Engineer: How does an antibody grip a surface that mixes charged, amide and greasy side chains? That is the problem at this site on a bacterial N-acetyltransferase.

The target sequence is: MGKIIDNTIARRFEMDLEGQIVFANYRIDQNILFINYVESPPELRGTGAAGKLMEGIMGIAKERSYKVVPICSYAVSWIRRHEEYQSLLV

The starting antibody Fv is: VH: EVQLVQSGAEVKKPGASVKVSCEASGYTITDDFINWVRQATGQGPEWMGWMFPGTDVTGYAQKFQGRVTLTGDTSISTAYMELSSLRSEDTAVYYCARLDIDGIENFLRGFDLWGRGTLVTVSS VL: DIVMTQSPSILSASVGDRVTITCRASQTVGNELAWYQQKPAEAPKLLIYKASSLQSGVPSRFSGSGSGTEFTLTISSLQPDDFGIYYCQQLGIVSSNFGQGTKVEIK

Computed backbone of the complex, before any changes:
């Protein structure tokens, strides 16, 4: 599992998988983590990279006591399919 | 044409409630945040709260917590603001507005689309 | 809550003048600031977002500057259509507070 970097300047979580970056743009406001956009590079298509990033992000949200609002359709769909994380939703 | 269409003016007595509707036309209401703002005569706009209709999540300005309820019905592309326990100082024009967010470039573009406003008058 | 304070409250100017309106935030908002124009009996209209970015369809005589806690809106050459009330706004998802306004009157 790749390590997730919290790029606070760009407001995105990044994961490097073999030189390719999968990332999620976010905003944090009043302990709410908004997930605005998730991108996996073409080279990682079909590898589950975006899902691994989402799992790491939800772990970070739990660790930091954030509630989560998924904005982009990928994040909404991913969390809907993963019942173990739905308690973190607002 | 992209627009937010609000319900008509309301006259209410103190203690009553009012429910204002805001229908999105020409875009998908689930993609953006809907905000509610009121403005009394001669005053600046006063932000009341936000809603993300896509996941039915809301938040409220502290001043209105407990009196305002924001809801939506995405099947008819409509957001609602209900304000309870009305007082004469609640007399104002109530606006709905879209907060445009650029998820890819990761910035807020502001309230780029407003309804025309709904006058709510509270008098005995 | 972040309090937004504008100055001046009222500004009288002639057509062709350079007009500057100031907005101060009670705490830093980075560049998360918008400017609006409001004409009588109308909803506010977005002019500037991200402190200095011009909204589509807004004349280039409008510009914004500043960051952190101090911001300005400038109209480089005031036109008759520019009278009205101007508001700054701290942009946020969970809080989006407005300044009290600056009325611009054409002499």
């Amino acid at each position: 599992m790749g390590k997730i970097i919290d790029n606070t300047i760009a407001r995105r979580f990044e994961m490097d998988l073999e030189g390719q970056i999968v990332f999620a743009n976010y905003r944090i406001d009043q302990n709410i983590l908004f997930i605005n956009y998730v991108e996996s590079p073409p080279e990682l298509r079909g590898t589950g990279a975006a899902g691994k990033l989402m799992e790491g992000i939800m772990g970070i949200a739990k660790e930091r006591s954030y509630k989560v609002v998924p904005i982009c359709s990928y994040a909404v769909s991913w969390i809907r399919r993963h019942e173990e994380y739905q308690s973190l939703l607002v | 044409e992209v627009q937010l269409v609000q319900s008509g003016a309301e006259v209410k007595k103190p203690g009553a409630s009012v429910k204002v509707s805001c229908e999105a036309s020409g875009y998908t209401i689930t993609d953006d945040f809907i905000n509610w703002v009121r403005q009394a005569t001669g005053q600046g706009p006063e932000w009341m709260g936000w809603m993300f209709p896509g996941t039915d999540v809301t938040g409220y300005a502290q001043k209105f917590q407990g009196r305002v309820t924001l809801t939506g019905d995405t099947s008819i592309s409509t957001a609602y603001m209900e304000l309870s326990s009305l007082r004469s100082e609640d007399t104002a024009v109530y606006y709905c507005a879209r907060l445009d967010i650029d998820g890819i470039e990761n910035f807020l573009r502001g309230f780029d689309l407003w309804g025309r406003g709904t006058l709510v008058t509270v008098s005995s | 809550d972040i309090v937004m304070t504008q100055s001046p409250s009222i500004l009288s100017a002639s057509v062709g003048d350079r007009v500057t309106i100031t907005c101060r935030a009670s705490q830093t908002v980075g560049n998360e600031l918008a400017w609006y124009q409001q004409k009588p009996a109308e909803a506010p209209k977005l002019l500037i977002y991200k402190a200095s970015s011009l909204q589509s369809g807004v004349p280039s005589r409008f510009s914004g500057s500043g960051s952190g806690t101090e911001f300005t809106l400038t109209i480089s050459s005031l036109q008759p259509d520019d009278f009205g009330i101007y508001y700054c706004q701290q942009l946020g998802i969970v809080s989006s507070n407005f300044g009290q306004g600056t009325k611009v009157e054409i002499k």

Analyst: Each kind of chemistry needs a suitable partner. Initially, heavy-chain F33, W50 and F52 cover target F34 and I71, heavy-chain CDR3 hydrogen bonds to target R11, N25 and N36, and light-chain E32 forms salt bridges with target R11 and R27. Numbering is sequential along each chain, not by an antibody scheme. All structures and binding effects here are model predictions, not experimental findings.

Engineer: With that as the parent, would heavy-chain F52W with light-chain E32V hurt binding?

Analyst: Yes, it's predicted to hurt badly, and no reliable complex emerges. In the parent, F52 rests on target I71 and E32 pairs with both arginines. Valine cannot form salt bridges, and tryptophan needs more room, so either mutation could be responsible.

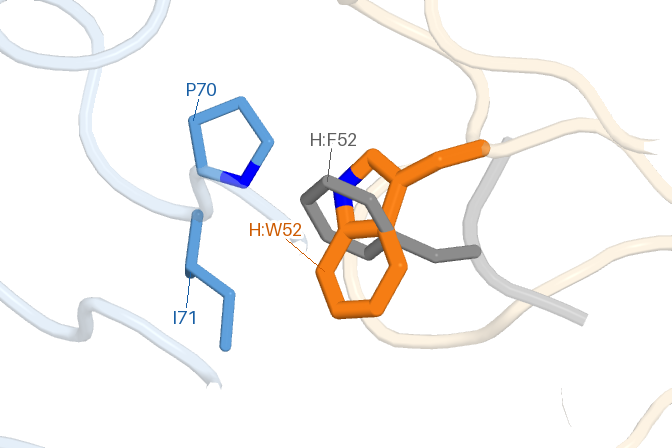
Heavy-chain F52W near target P70 and I71, with the old side chain gray, the new one orange and target residues blue. The close-ups each come from a single predicted structure, whose polar contacts are dashed; the text counts only contacts that most of the models share.

Engineer: Is heavy-chain F33G/F107P with light-chain E32D likely to be stickier?

Analyst: No, likely far less sticky, with the binding position uncertain. Glycine removes the ring that covers target F34 and I71, proline constrains the loop near target R11, and aspartate keeps the charge on a shorter arm. Their effects can't be separated here.

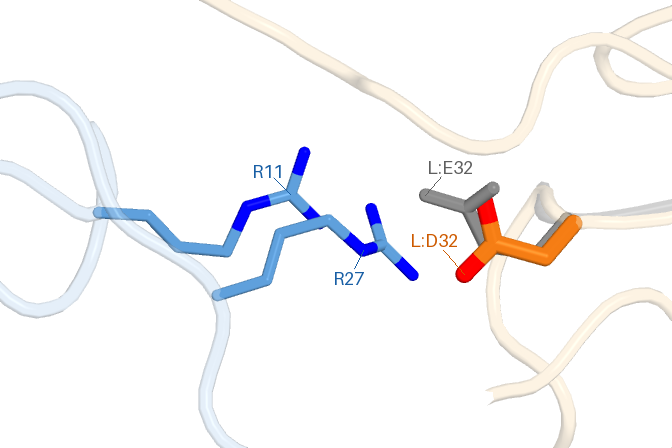
Light-chain E32D near target R11 and R27, overlaid on the parent's pose.

Engineer: If we swap in heavy-chain D32Y/T55I with light-chain S95T, does the antibody hold on any differently?

Analyst: Yes, it's predicted to hold on better, and this becomes the parent. Where T55 only grazes target V69, P70 and V76, isoleucine settles against all three. Matching a nonpolar side chain to a nonpolar patch plausibly helps, though it isn't tested alone. Heavy-chain position 32 has no lasting contact either way, and light-chain T95 just reaches target Q30.

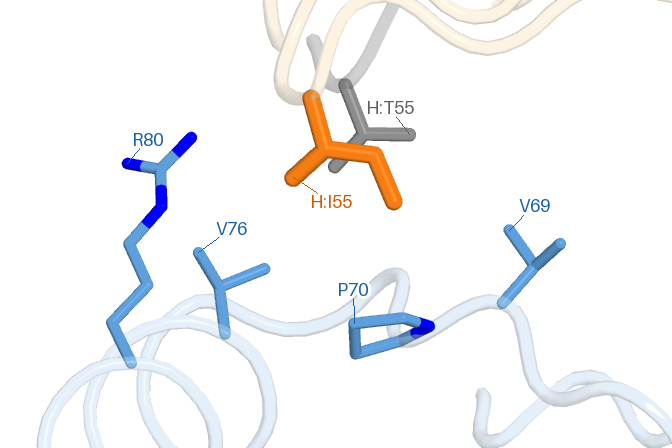
Heavy-chain T55I beside target V69, P70, V76 and R80.

Engineer: Would heavy-chain G54L with light-chain V94A weaken the grip?

Analyst: No, it should help, actually, and both carry forward. Alanine keeps valine's contacts with target D29, Q30 and F34 and adds a backbone hydrogen bond to D29. Neighboring T95 now bonds to D29 through backbone and side chain and lies against Q30, suggesting that a smaller residue lets the loop sit closer. Heavy-chain L54 only brushes target I71 and V76, while I55 loses V69.

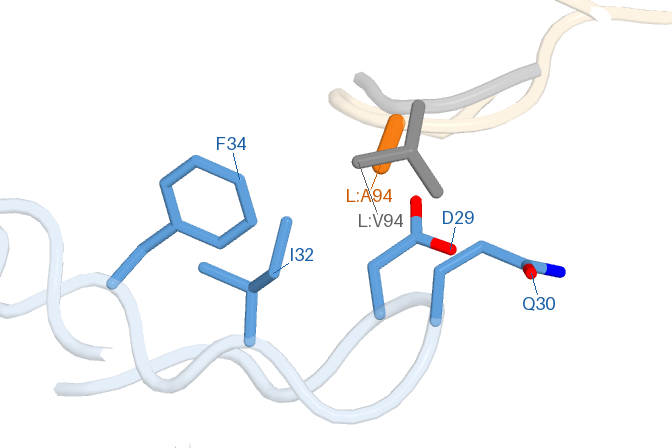
Light-chain V94A among target D29, Q30, I32 and F34.

Engineer: Is heavy-chain I101L/I104R/F107V likely to make it stickier?

Analyst: Yes, likely stickier, so this is the new parent. Position 101 moves from skimming target I71 to resting on N36. R104 keeps isoleucine's backbone bond to target N25 and its contact with Y37, and position 107 stays marginal. Heavy-chain N106 trades its backbone bond to target R11 for backbone and side-chain bonds to R27. The loop may be better seated, but no single mutation can take the credit.

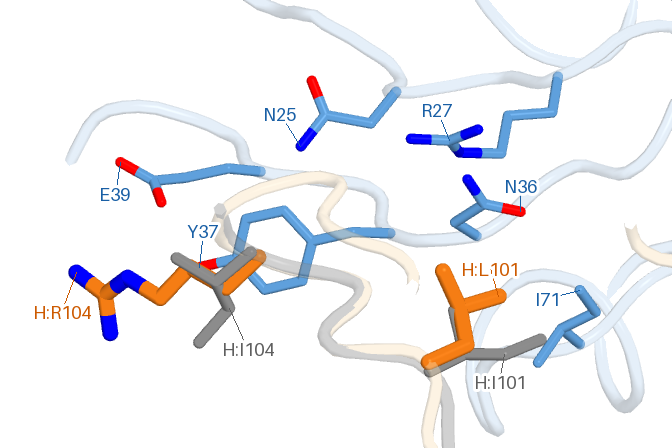
Heavy-chain I104R and I101L with target N25, R27, N36, Y37, E39 and I71.

Engineer: Does heavy-chain R104S/N106V with light-chain A94I change the hold?

Analyst: Yes, the predicted hold falls sharply. Serine gives up target Y37. Valine lacks the amide through which N106 bonds to target R27, N36 and the backbone of R11 and Y26. Light-chain I94 reaches target I32, but positions 93 to 95 all lose their backbone bonds to D29. The added grease apparently doesn't repay those losses.

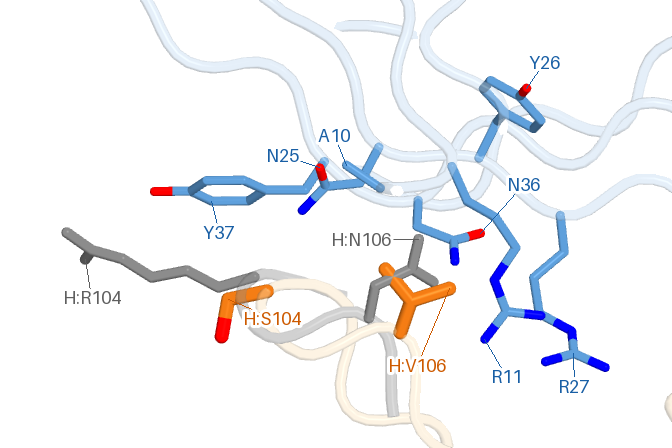
Heavy-chain N106V and R104S with target A10, R11, N25, Y26, R27, N36 and Y37.

Engineer: Would heavy-chain L54F/G103W/N106S hurt?

Analyst: Yes, it's predicted to hurt a great deal, despite new contacts: F54 lies on target S73 and V76, and W103 on I71 and C72. Serine keeps part of the N106 network but drops the side-chain bonds to target R11 and R27. Heavy-chain L101 leaves target N36, and light-chain T95 loses its backbone bond to D29, so the large rings may be shifting the fit.

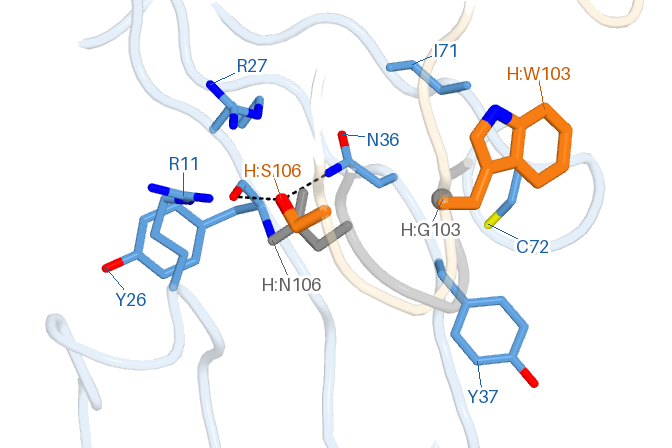
Heavy-chain N106S and G103W with target R11, Y26, R27, N36, Y37, I71 and C72.

Engineer: Is heavy-chain L101F/N106S/L108W likely to stick better?

Analyst: No, likely much worse. This time S106 merely brushes target N25 and N36, and its hydrogen bonds are gone. F101 leaves N36 for I71, while W108 keeps R27 and also reaches I71. Heavy-chain F33 and light-chain A94 both lose target F34. I infer that the extra bulk displaces the loops.

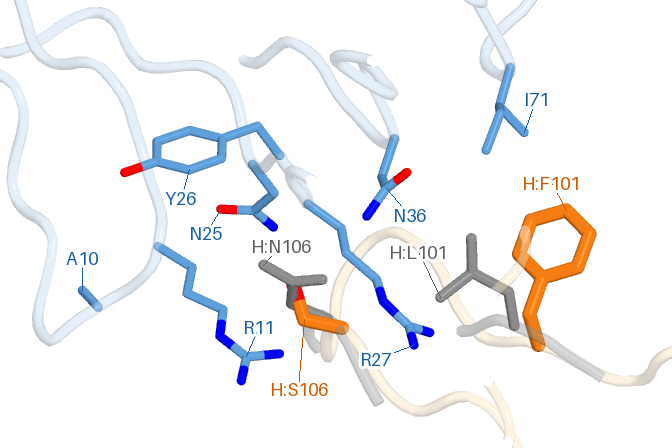
Heavy-chain N106S and L101F with target A10, R11, N25, Y26, R27, N36 and I71.

Engineer: Does heavy-chain L101F/G103V/L108G hold on any differently?

Analyst: Yes, it's expected to lose much of its hold. F101 adds target R27 to its N36 contact, and V103 keeps the N25 bond while touching N36 and Y37. Glycine, however, abandons L108's contact with R27. That loss could matter, as could stiffening position 103, but the contacts don't settle it.

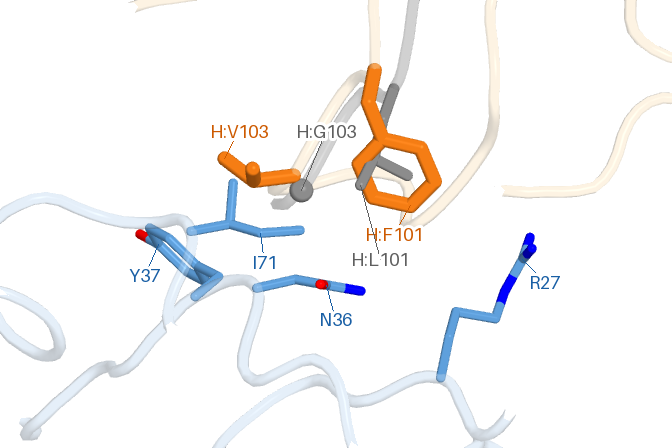
Heavy-chain G103V and L101F near target R27, N36, Y37 and I71.

Engineer: Would heavy-chain F33P/V57S with light-chain V29I hurt?

Analyst: No, likely no real effect, so the parent stays. Proline loses the ring's contacts with target F34 and I71, but heavy-chain L101 picks up I71 and L54 settles on V76, perhaps compensating. S57 still meets target V69, and light-chain position 29 stays out of contact.

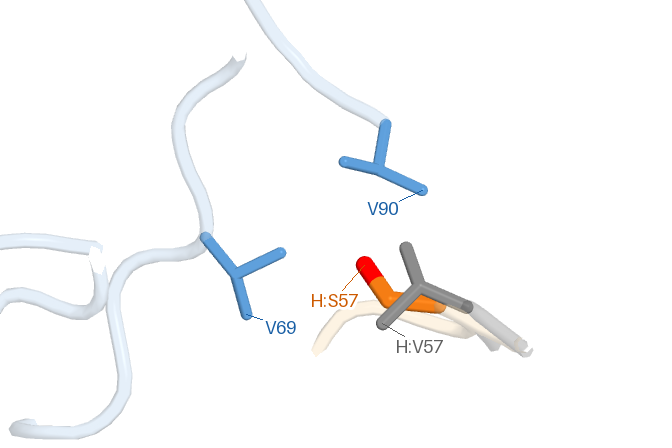
Heavy-chain V57S near target V69 and V90.

Engineer: Is heavy-chain V57A with light-chain E32D likely to be stickier?

Analyst: No, likely unchanged, and we keep the parent. Aspartate preserves the salt bridges to target R11 and R27, suggesting that either acid serves. A57 shifts from target V69 to V90, heavy-chain I55 takes over V69, and L101 swaps N36 for I71.

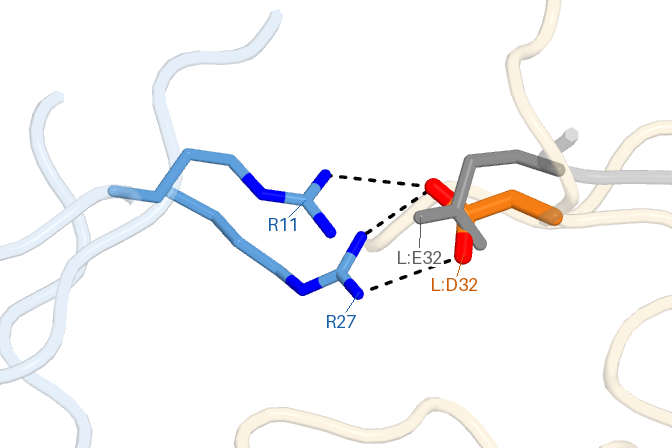
Light-chain E32D facing target R11 and R27.

Engineer: If we swap in heavy-chain R104V/V107D with light-chain I93Y, is the hold different?

Analyst: Yes, it's predicted to be far weaker, with no dependable pose to inspect. In the parent, I93 fits against target R27 and F34 and bonds to D29 through its backbone, so tyrosine might crowd that spot. Shortening R104 beside target Y37 or adding a charge at 107 could also contribute.

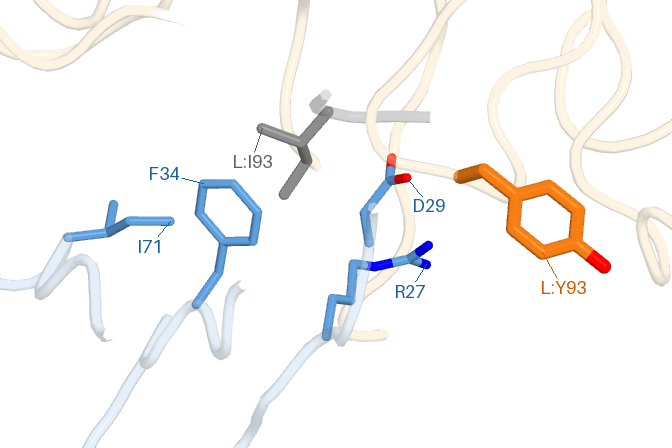
Light-chain I93Y near target R27, D29, F34 and I71, overlaid on the parent's pose.

Engineer: Would light-chain N31D/E32D/Q55H hurt binding?

Analyst: No, likely no real effect, and the parent remains. D32 again bridges target R11 and R27. Positions 31 and 55 make no stable contact before or after, so the extra acid finds no partner.

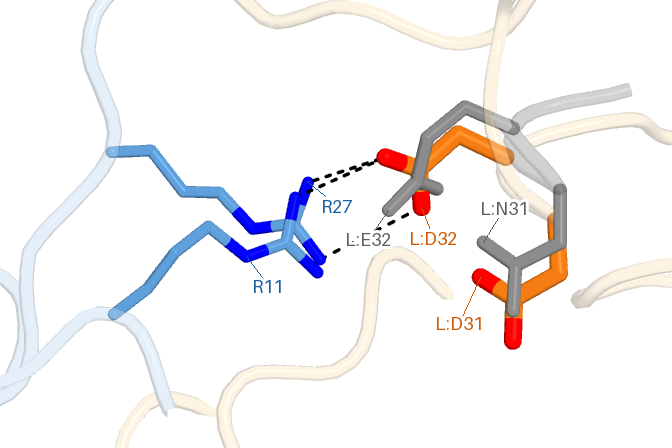
Light-chain E32D and N31D near target R11 and R27.

Engineer: Is heavy-chain F33Y/R104Y with light-chain A94Y likely to be stickier?

Analyst: No, likely far less sticky, and the complex can't be placed reliably. The parent's A94 sits close against target D29, Q30 and F34, where tyrosine may not fit. The heavy-chain mutations also disturb residues lying on target F34, I71 and Y37, so the cause stays open.

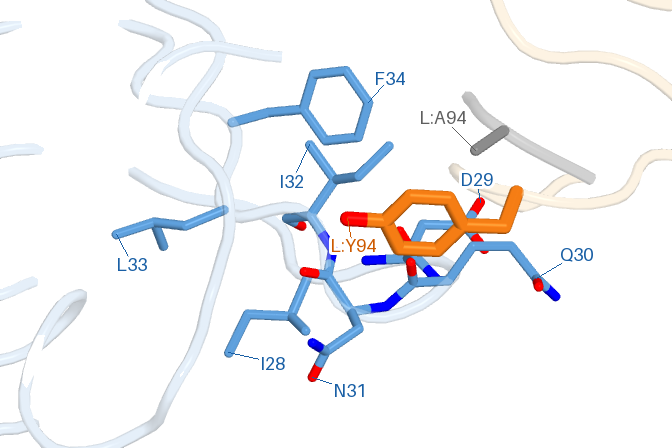
Light-chain A94Y beside target residues I28 through F34, overlaid on the parent's pose.

Engineer: Does heavy-chain L101E with light-chain I93G/A94L alter the hold?

Analyst: Yes, the modelled hold is much weaker. E101 forms a salt bridge with target R27, but light-chain E32 and heavy-chain N106 lose their bonds to it, as though the new acid competes for the arginine. G93 keeps only its backbone bond to target D29, and L94 keeps only Q30, so both let go of F34.

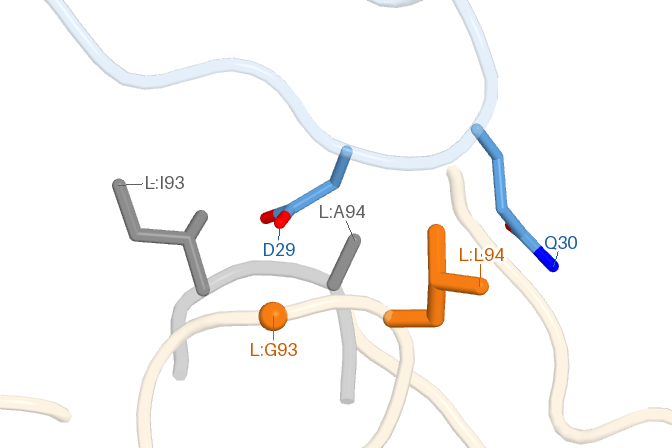
Light-chain A94L and I93G near target D29 and Q30, with the parent overlaid on the mutant's pose.

Engineer: Would heavy-chain R104I with light-chain I93K hurt?

Analyst: Yes, it's predicted to hurt severely. I104 retains target N25 and Y37, as in the starting design, so suspicion falls on lysine. K93 loses target R27 and F34 and only grazes D29. Light-chain A94 no longer packs against D29, and heavy-chain N106 loses its R27 bonds. A positive charge near that arginine is a plausible cause.

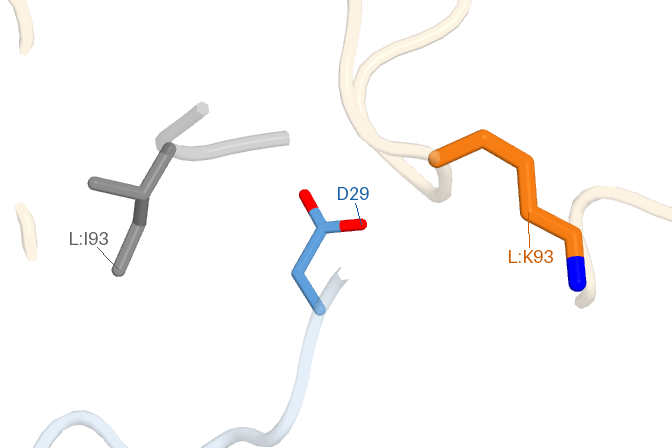
Light-chain I93K near target D29, with the parent overlaid on the mutant's pose.

Engineer: Which design comes out best?

Analyst: The standing parent, with heavy-chain D32Y/G54L/T55I/I101L/I104R/F107V and light-chain V94A/S95T. It is predicted to bind far better than the start, with a confidently modelled interface.

Its sequence is: VH: EVQLVQSGAEVKKPGASVKVSCEASGYTITDYFINWVRQATGQGPEWMGWMFPLIDVTGYAQKFQGRVTLTGDTSISTAYMELSSLRSEDTAVYYCARLDLDGRENVLRGFDLWGRGTLVTVSS VL: DIVMTQSPSILSASVGDRVTITCRASQTVGNELAWYQQKPAEAPKLLIYKASSLQSGVPSRFSGSGSGTEFTLTISSLQPDDFGIYYCQQLGIATSNFGQGTKVEIK

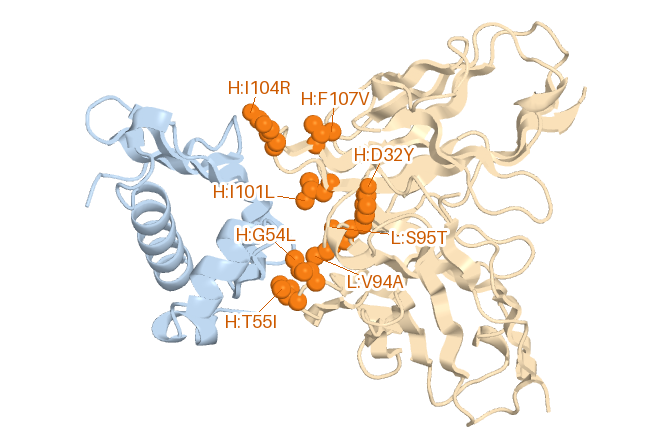
The final complex, with the target pale blue, the antibody pale orange and side chains that differ from the start as orange spheres.

Engineer: So what does this target want from a binder?

Analyst: The predictions favor a polar network flanked by nonpolar contacts. Around target R11, N25, R27 and N36, that means an acid at light-chain 32, glutamate or aspartate, and asparagine at heavy-chain 106, supported by G103, L101 and L108. Heavy-chain R104 lies on target Y37 and bonds to N25 through its backbone.

At target D29, Q30 and F34, they favor light-chain I93, a small A94 and hydrogen-bonding T95. Heavy-chain W50 and F52 cover target F34 and I71, and aliphatic I55 suits P70 and V76. Heavy-chain 57 tolerates small residues, and the ring at 33 can be spared in at least one combination.

They disfavor bulk at light-chain 94 or heavy-chain 101 and 103, replacing heavy-chain N106 or light-chain I93, and new charges competing around target R27. Those warnings all come from combined mutations, so each is an inference, but added contacts repeatedly fail to make up for disturbed hydrogen bonds.